# Fitting a nanobody to a bacterial antitoxin

A protein surface that mixes oily and charged side chains poses a double problem. A binder has to cover the nonpolar patches closely, while giving any charge it buries a partner to replace the lost water. The site here, a stretch of helices and loops, belongs to an antitoxin Xre/MbcA/ParS-like toxin-binding domain-containing protein from Paenibacillus.

Target sequence: MRDIYLKEFKPENWANMVQIYQERYAQVDPAIRAKVVESKIPKEIQIVLLPDMGEYLLTWMDRKVPALGNETPLDYLKSEEGTKALKAAILRMPR

Starting nanobody: EVQLVESGGGLVQPGGSLTLSCAASGSPISRYVMAWYRQAPGKKRELVAGIKLNGGTDYMDSVKGRFTISRDNAKNSVYLQMNSLRAEDTAVYYCAARELMAREYPYWGQGTLVTVSS

A model of the two together, with the target as the first chain:
């Protein structure tokens, strides 16, 4: 799964998604946002996922995800290439 | 693993209303995108309505304005309010759940029958 996502990763598509989500991220309950800001989740991933997931984002980061080949998002974040793969997987997430 | 049990189906006249319930157990529904599907005799199963983790909803065109999906994470339940029912709404209705990134629904209830007839 990682290799497929990594080959699909386009930085311009990710940057556009982050930009689209800025307004929605700003509208998230500040108390929830504050909990996630203190985590080690990359800021851009927080911006894109928190509006859709809320506090569950913190739990999701350590769950095995079938779409990620039953690895965790935290496992992906251990490397720069894994982080790009995770971003590509997030871009493919059904909206 | 989440288990889903539907209830609230029955016989109702055209123009009538019905509320379907889906009780979940084994996992909190706060982790899942939830949906109602239906299948009429001799037809393919079709998506009726979906509700995301953040409460965002989507509906098939033929039910927009008549049906409302909702979720109550505290009660671990999902609902389908059906108003202005028509004969074409007659079907077995199924509650389904999927994880956020999944494309298909692996978890289903047994279904509840809705019959719209005079």
């Amino acid at each position: 799964m990682r290799d497929i996502y990594l080959k699909e990763f386009k930085p311009e598509n990710w940057a556009n998604m982050v930009q689209i989500y800025q307004e929605r991220y700003a509208q998230v309950d500040p108390a929830i946002r504050a909990k996630v800001v203190e985590s080690k989740i990359p800021k851009e991933i927080q911006i894109v996922l928190l509006p859709d997931m809320g506090e569950y984002l913190l739990t999701w980061m350590d769950r095995k995800v079938p779409a990620l080949g039953n690895e965790t998002p935290l496992d992906y974040l251990k490397s720069e290439e894994g982080t790009k793969a995770l971003k590509a997987a997030i871009l493919r997430m059904p909206r | 693993e989440v288990q889903l049990v539907e209830s609230g189906g029955g016989l109702v006249q055209p123009g009538g209303s019905l509320t379907l319930s889906c009780a979940a157990s084994g996992s909190p529904i706060s982790r899942y995108v939830m949906a109602w599907y239906r299948q009429a005799p001799g037809k393919k199963r079709e998506l009726v309505a979906g509700i995301k983790l953040n409460g965002g909803t989507d509906y098939m065109d033929s039910v927009k304005g008549r049906f409302t999906i909702s979720r109550d994470n505290a009660k671990n339940s999902v609902y389908l309010q059906m108003n202005s029912l028509r004969a074409e709404d007659t079907a077995v209705y199924y509650c389904a759940a999927r994880e956020l990134m999944a494309r298909e629904y692996p978890y289903w209830g047994q279904g509840t029958l809705v019959t719209v007839s005079s």

All structures and binding effects here are computed, and would need experiments to confirm them. Residues are numbered sequentially along each chain, rather than by an antibody scheme. Every swap falls in one of the nanobody's binding loops, CDR1 to CDR3, and each variant is ranked against the best design so far. At first that is the starting nanobody, which has no reliably predicted position on the target.

## 1. Arg103Ser

Arg103Ser, in CDR3, scores below the starting design. It trades a long, positive side chain for a small polar one, but neither version docks convincingly, so contacts cannot explain the drop. Arg103 stays.

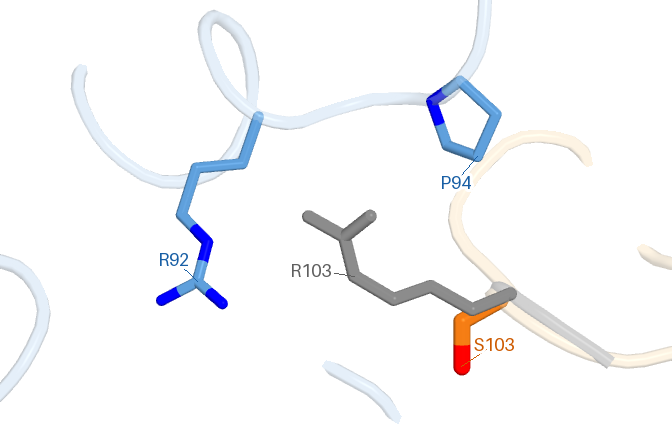
Arg103Ser, with the old side chain in gray, the new one in orange, and target Arg92 and Pro94 in blue. Here and below, any dashes link polar atoms that lie close in one sampled model; a bond that most other predictions lack is treated as absent in the text.

## 2. Arg98Phe

Arg98Phe puts an aromatic ring into CDR3 and is expected to reduce affinity. The binder's placement remains uncertain, leaving the cause unknown, and the swap is dropped.

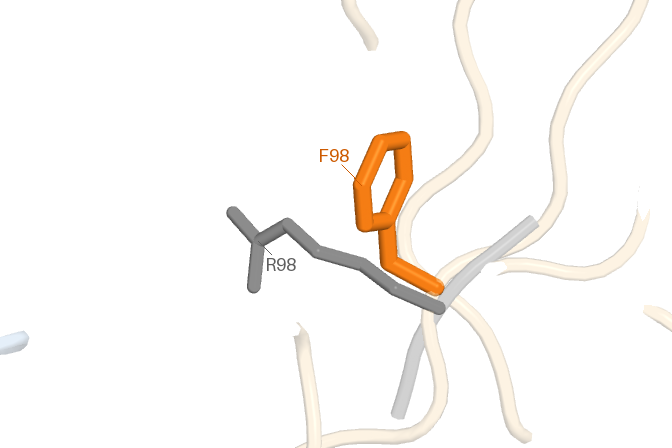
Arg98Phe, with the old binder laid onto the new pose.

## 3. Arg31Glu

With Arg31Glu, a charge reversal in CDR1, the modelled interface improves greatly. The binder now takes a definite position, with Glu31 resting against target Tyr56 and forming a salt bridge, a close pairing of opposite charges, with target Arg63. The original arginine would probably repel Arg63 in this arrangement. This becomes the best design so far.

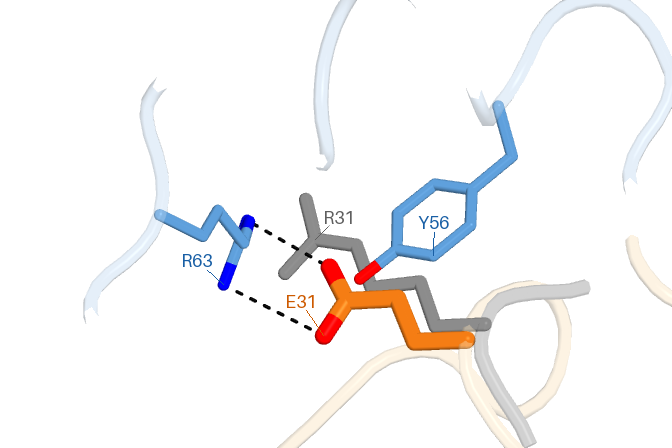
Arg31Glu beside target Tyr56 and Arg63.

## 4. Asn54Ser

Asn54Ser, in CDR2, scores about level and is not kept. Both residues touch target Asp52 and hydrogen-bond to the backbone of target Pro51. Serine adds hydrogen bonds to the Asp52 backbone, and binder Lys52 gains a salt bridge to that aspartate. However, the lysine also approaches the positive target Arg24, which may cancel the benefit.

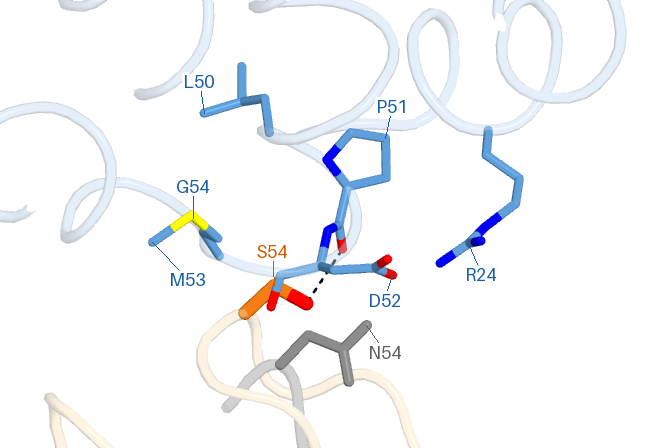
Asn54Ser with target Arg24, Pro51 and Asp52.

## 5. Asn54Ala

Asn54Ala is expected to enhance affinity and is carried forward. Alanine gives up the hydrogen bond to target Pro51, but nestles against target Asp52 and Met53. The backbones of binder Ala54 and Leu53 both hydrogen-bond to the Asp52 backbone, and binder Lys52 forms a salt bridge with its side chain. A methyl group seems to let the loop settle closely.

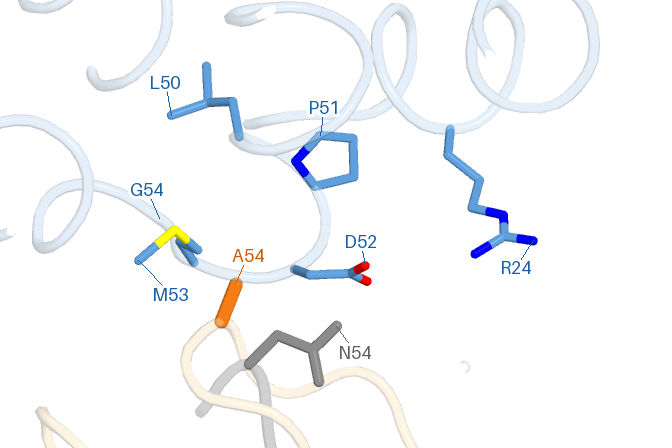
Asn54Ala with target Pro51, Asp52 and Met53.

## 6. Glu31Asn

The modelled interface deteriorates with Glu31Asn. The neutral amide still touches target Tyr56 but loses the salt bridge to target Arg63. A new hydrogen bond from binder Arg103 to the backbone of target Arg92 apparently cannot compensate, so Glu31 stays.

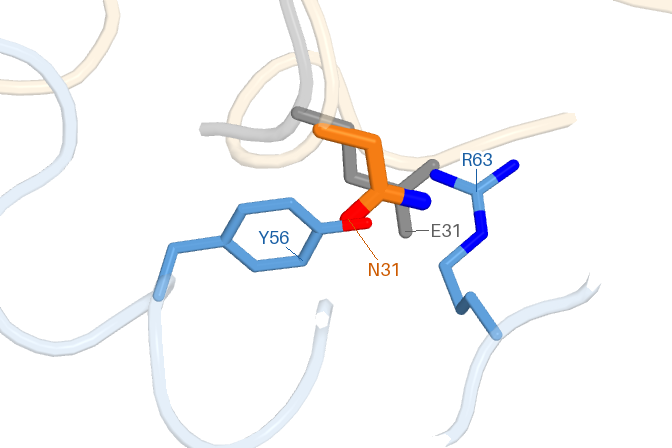
Glu31Asn beside target Tyr56 and Arg63.

## 7. Ala54Val

Ala54Val scores below the best design so far and is set aside. Valine keeps alanine's contacts, but its neighbors suffer: binder Lys52 loses its salt bridge to target Asp52, and binder Leu53 its backbone hydrogen bond. The branched side chain plausibly nudges the loop out of place.

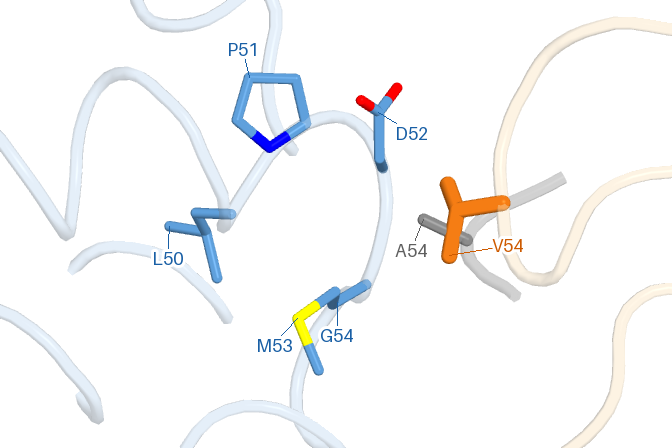
Ala54Val with target Pro51, Asp52 and Met53.

## 8. Glu31Thr

Glu31Thr is expected to reduce affinity, and glutamate is retained. Like asparagine, threonine preserves the contact with target Tyr56 without pairing with target Arg63. Two differently shaped neutral residues now point to the value of a negative charge here.

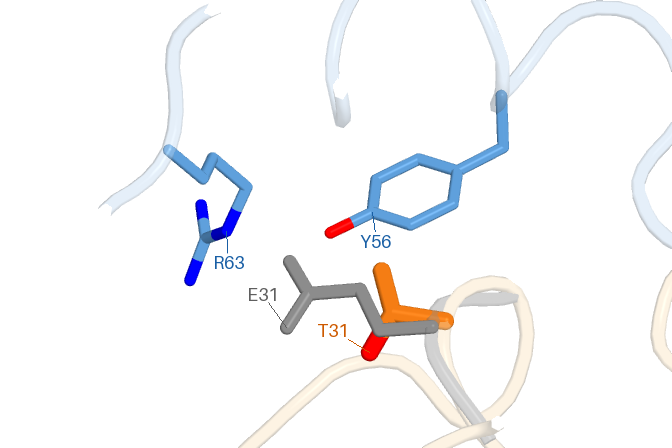
Glu31Thr beside target Tyr56 and Arg63.

## 9. Lys52Glu

Reversing a CDR2 charge with Lys52Glu makes the modelled interface deteriorate sharply. Lysine lies against target Asp52 and forms a salt bridge with it, whereas glutamate brings one negative charge close to another. Turning attraction into repulsion likely explains the large loss. Lys52 stays.

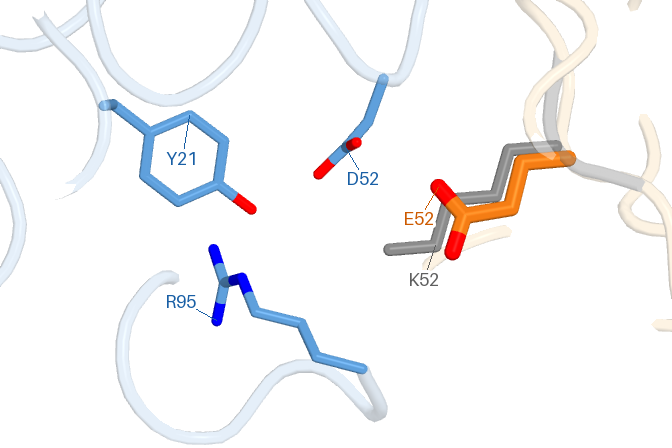
Lys52Glu with target Tyr21, Asp52 and Arg95.

## 10. Ser30Gly and Arg98Pro

Together, Ser30Gly in CDR1 and Arg98Pro in CDR3 score far below the best design so far, and neither is kept. Beforehand, Ser30 grazes target Tyr56 and Arg98 leans on target Pro94; afterward, the binder cannot be placed reliably. Glycine loosens a backbone and proline restricts it, so either could disturb its loop.

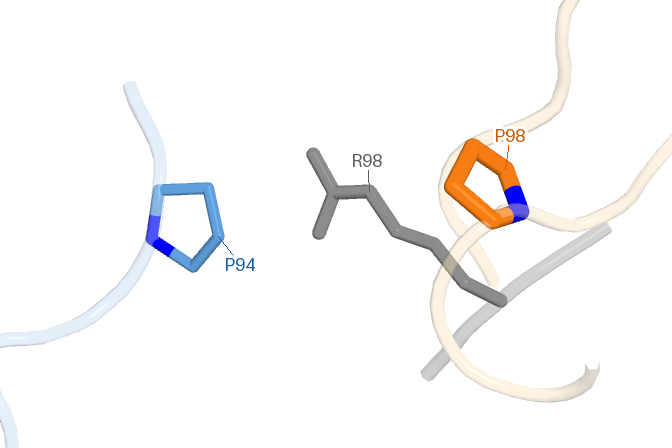
Arg98Pro near target Pro94, with the variant laid onto the earlier design's pose.

## 11. Leu53Pro and Leu100Pro

Leu53Pro in CDR2 and Leu100Pro in CDR3 jointly improve the modelled interface, and both are carried forward. Binder position 53 still meets target Met53, but loses target Tyr56 and the backbone bond to target Asp52. Position 100 also keeps Met53, while exchanging target Met93 for Tyr56, and binder Met101 gains contact with target Val65. The prolines may hold the loops in a favorable shape, though neither can be credited alone.

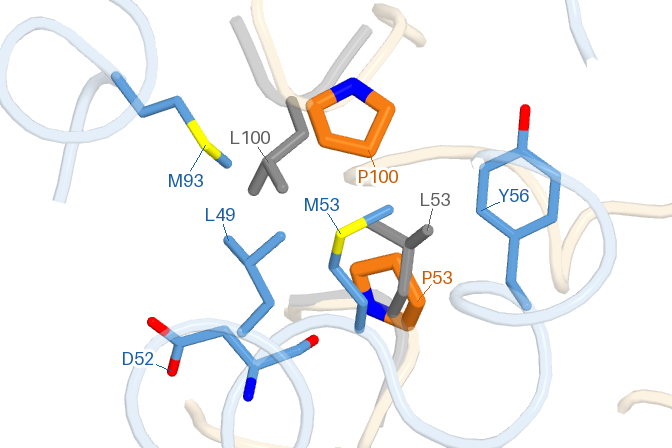
Leu53Pro and Leu100Pro with target Asp52, Met53, Tyr56 and Met93.

## 12. Ala54Glu

A large loss of affinity is predicted for Ala54Glu, so alanine remains. Glutamate keeps the backbone bond to target Asp52 and reaches target Pro51 and Gly54, but loses target Met53. Fitting a longer, negative side chain beside an aspartate is probably costly.

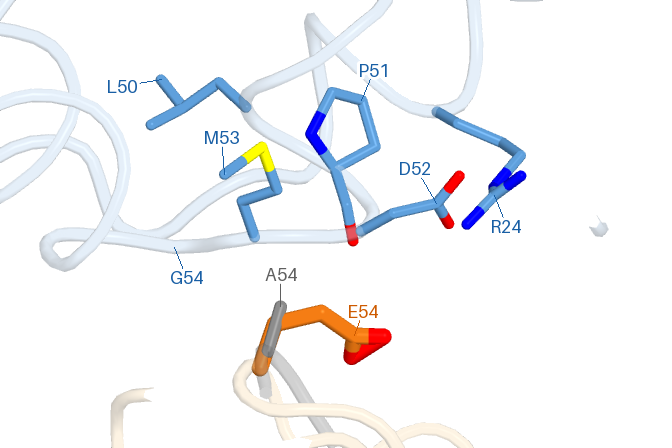
Ala54Glu with target Pro51, Asp52, Met53 and Gly54.

## 13. Glu31Ile and Pro100Leu

With Glu31Ile and Pro100Leu, the modelled interface deteriorates severely, and both are dropped. Isoleucine touches target Tyr56 but cannot form the salt bridge to target Arg63. Leucine keeps target Met53 and trades Tyr56 for target Asp52 and Met93, while binder Met101 loses target Val65, Leu68 and Ile90. Both the missing charge and the poorer nonpolar fit may contribute.

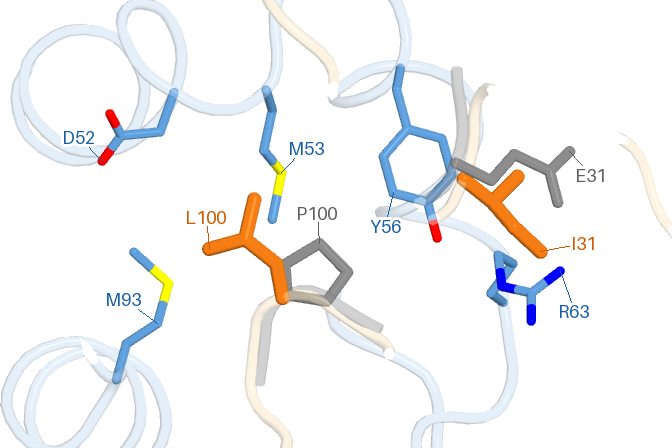
Glu31Ile and Pro100Leu with target Met53, Tyr56, Arg63 and Met93.

## 14. Glu31Lys

Glu31Lys scores far below the best design so far and is discarded. Lysine still lies along target Tyr56, but places a positive charge near target Arg63, and binder Met101 slips away from target Val65. Repulsion would fit both this result and the poor showing of the original Arg31.

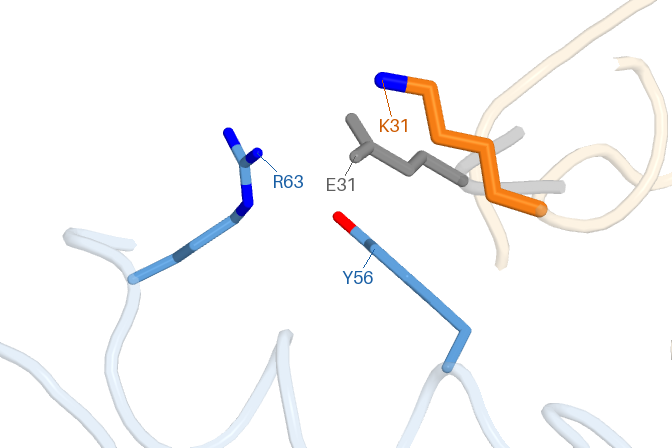
Glu31Lys beside target Tyr56 and Arg63.

## 15. Pro53Gln

Predicted affinity is essentially unchanged by Pro53Gln. Glutamine keeps target Met53 and recovers the contact with target Tyr56 and the backbone bond to target Asp52, which proline, lacking a backbone NH, cannot donate. These gains may balance a loss of rigidity. Pro53 stays.

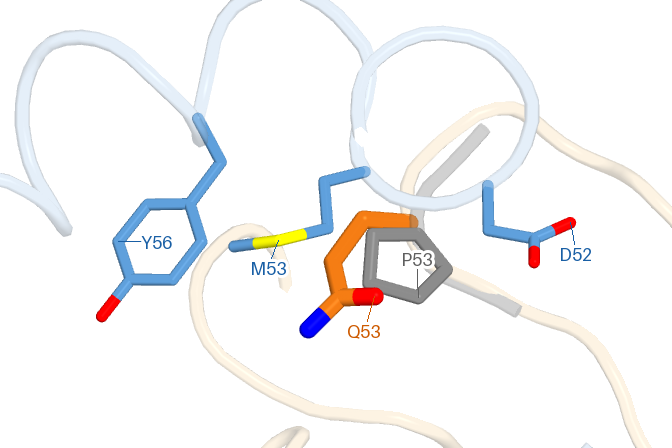
Pro53Gln with target Asp52, Met53 and Tyr56.

## 16. Ser30Phe

Ser30Phe scores on a par with the best design so far and is not adopted. Where serine only brushes target Tyr56, the ring sits against both it and target Glu55, and binder Arg103 gains a hydrogen bond to the backbone of target Arg92. The contacts do not explain why no benefit follows.

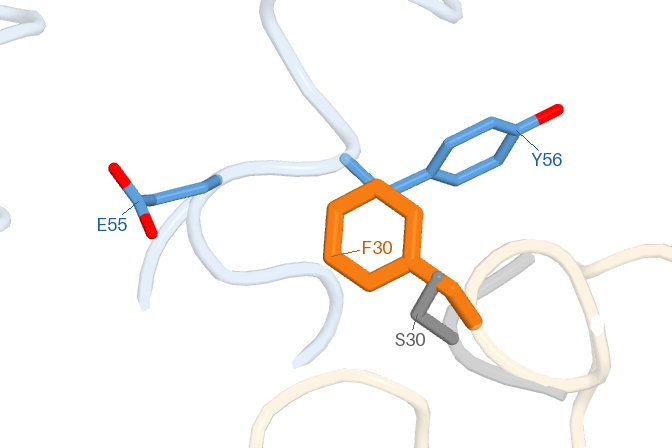
Ser30Phe beside target Glu55 and Tyr56.

## 17. Ala54Gly and Arg103Ser

The modelled interface holds steady under Ala54Gly and Arg103Ser, and neither is carried forward. Glycine keeps the backbone bond to target Asp52 but loses alanine's side-chain contacts with it and target Met53. Ser103 just reaches target Pro94 and removes a positive charge from beside target Arg92. A loss and a gain may cancel, or both swaps may matter little.

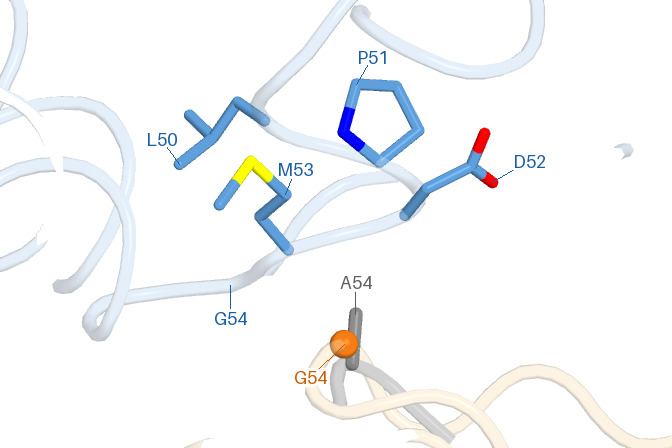
Ala54Gly with target Pro51, Asp52 and Met53.

## 18. Pro100Tyr

Pro100Tyr is expected to reduce affinity, so proline stays. Tyrosine spreads over target Leu49, Asp52, Met53 and Met93 and hydrogen-bonds to the aspartate. Yet it loses target Tyr56, and binder Arg98 parts from target Pro94, suggesting that the bulky ring shifts CDR3.

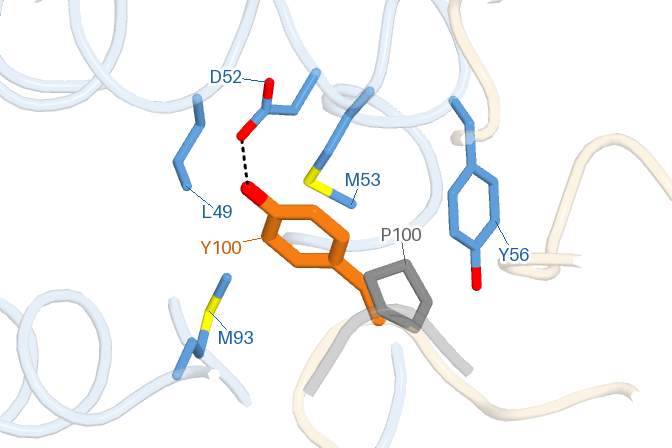
Pro100Tyr with target Leu49, Asp52, Met53, Tyr56 and Met93.

## 19. Pro53Arg

Pro53Arg scores far below the best design so far and is rejected. Proline rests on target Met53, whereas the arginine variant has no dependable placement. Since leucine and glutamine can both be accommodated, arginine's charge or length is a likelier cause than the loss of proline's ring.

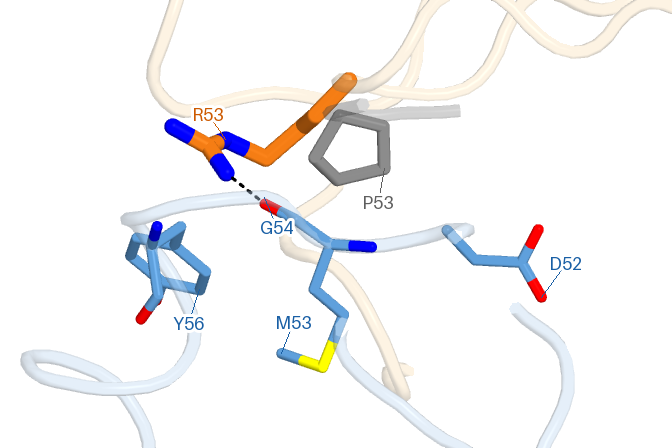
Pro53Arg with target Asp52, Met53, Gly54 and Tyr56.

## What this target wants from a binder

The overall best design comes from trial 11 and carries Arg31Glu, Leu53Pro, Asn54Ala and Leu100Pro. It scores far above the start and has a confidently predicted interface.

Final sequence: EVQLVESGGGLVQPGGSLTLSCAASGSPISEYVMAWYRQAPGKKRELVAGIKPAGGTDYMDSVKGRFTISRDNAKNSVYLQMNSLRAEDTAVYYCAAREPMAREYPYWGQGTLVTVSS

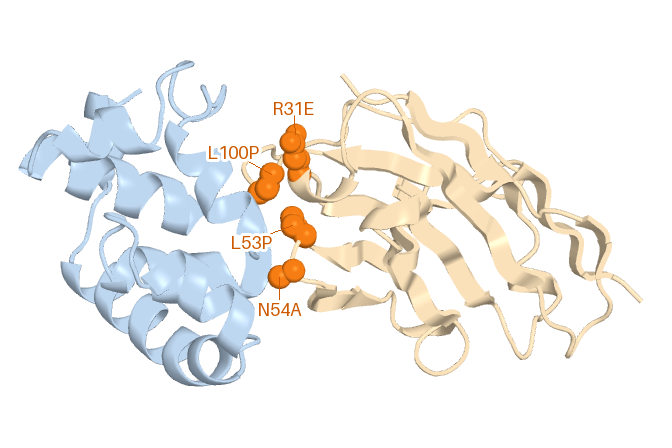
The final complex, with the target in pale blue, the binder in pale orange, and side chains that differ from the start as orange spheres.

The predictions favor complementary charges: binder Glu31 opposite target Arg63, and binder Lys52 opposite target Asp52. Neutral residues at position 31 score lower, and reversing either charge scores much lower.

In CDR2, they favor a small residue at position 54, where the binder's backbone meets that of target Asp52. Alanine does better than asparagine, valine and especially glutamate. Position 53 accepts proline or glutamine against target Met53, while arginine is best avoided.

In CDR3, the favored arrangement keeps Arg98 against target Pro94 and puts compact Pro100, rather than bulky tyrosine, against target Met53 and Tyr56. Next door, binder Met101 fills a nonpolar pocket of target Trp60, Val65, Ala67, Leu68, Ala89, Ile90 and Met93. It looks like a hydrophobic anchor, although no trial swaps it. Extra contacts alone do not reliably raise predicted affinity, so a larger side chain is worth judging by what its neighbors lose as well as by what it gains.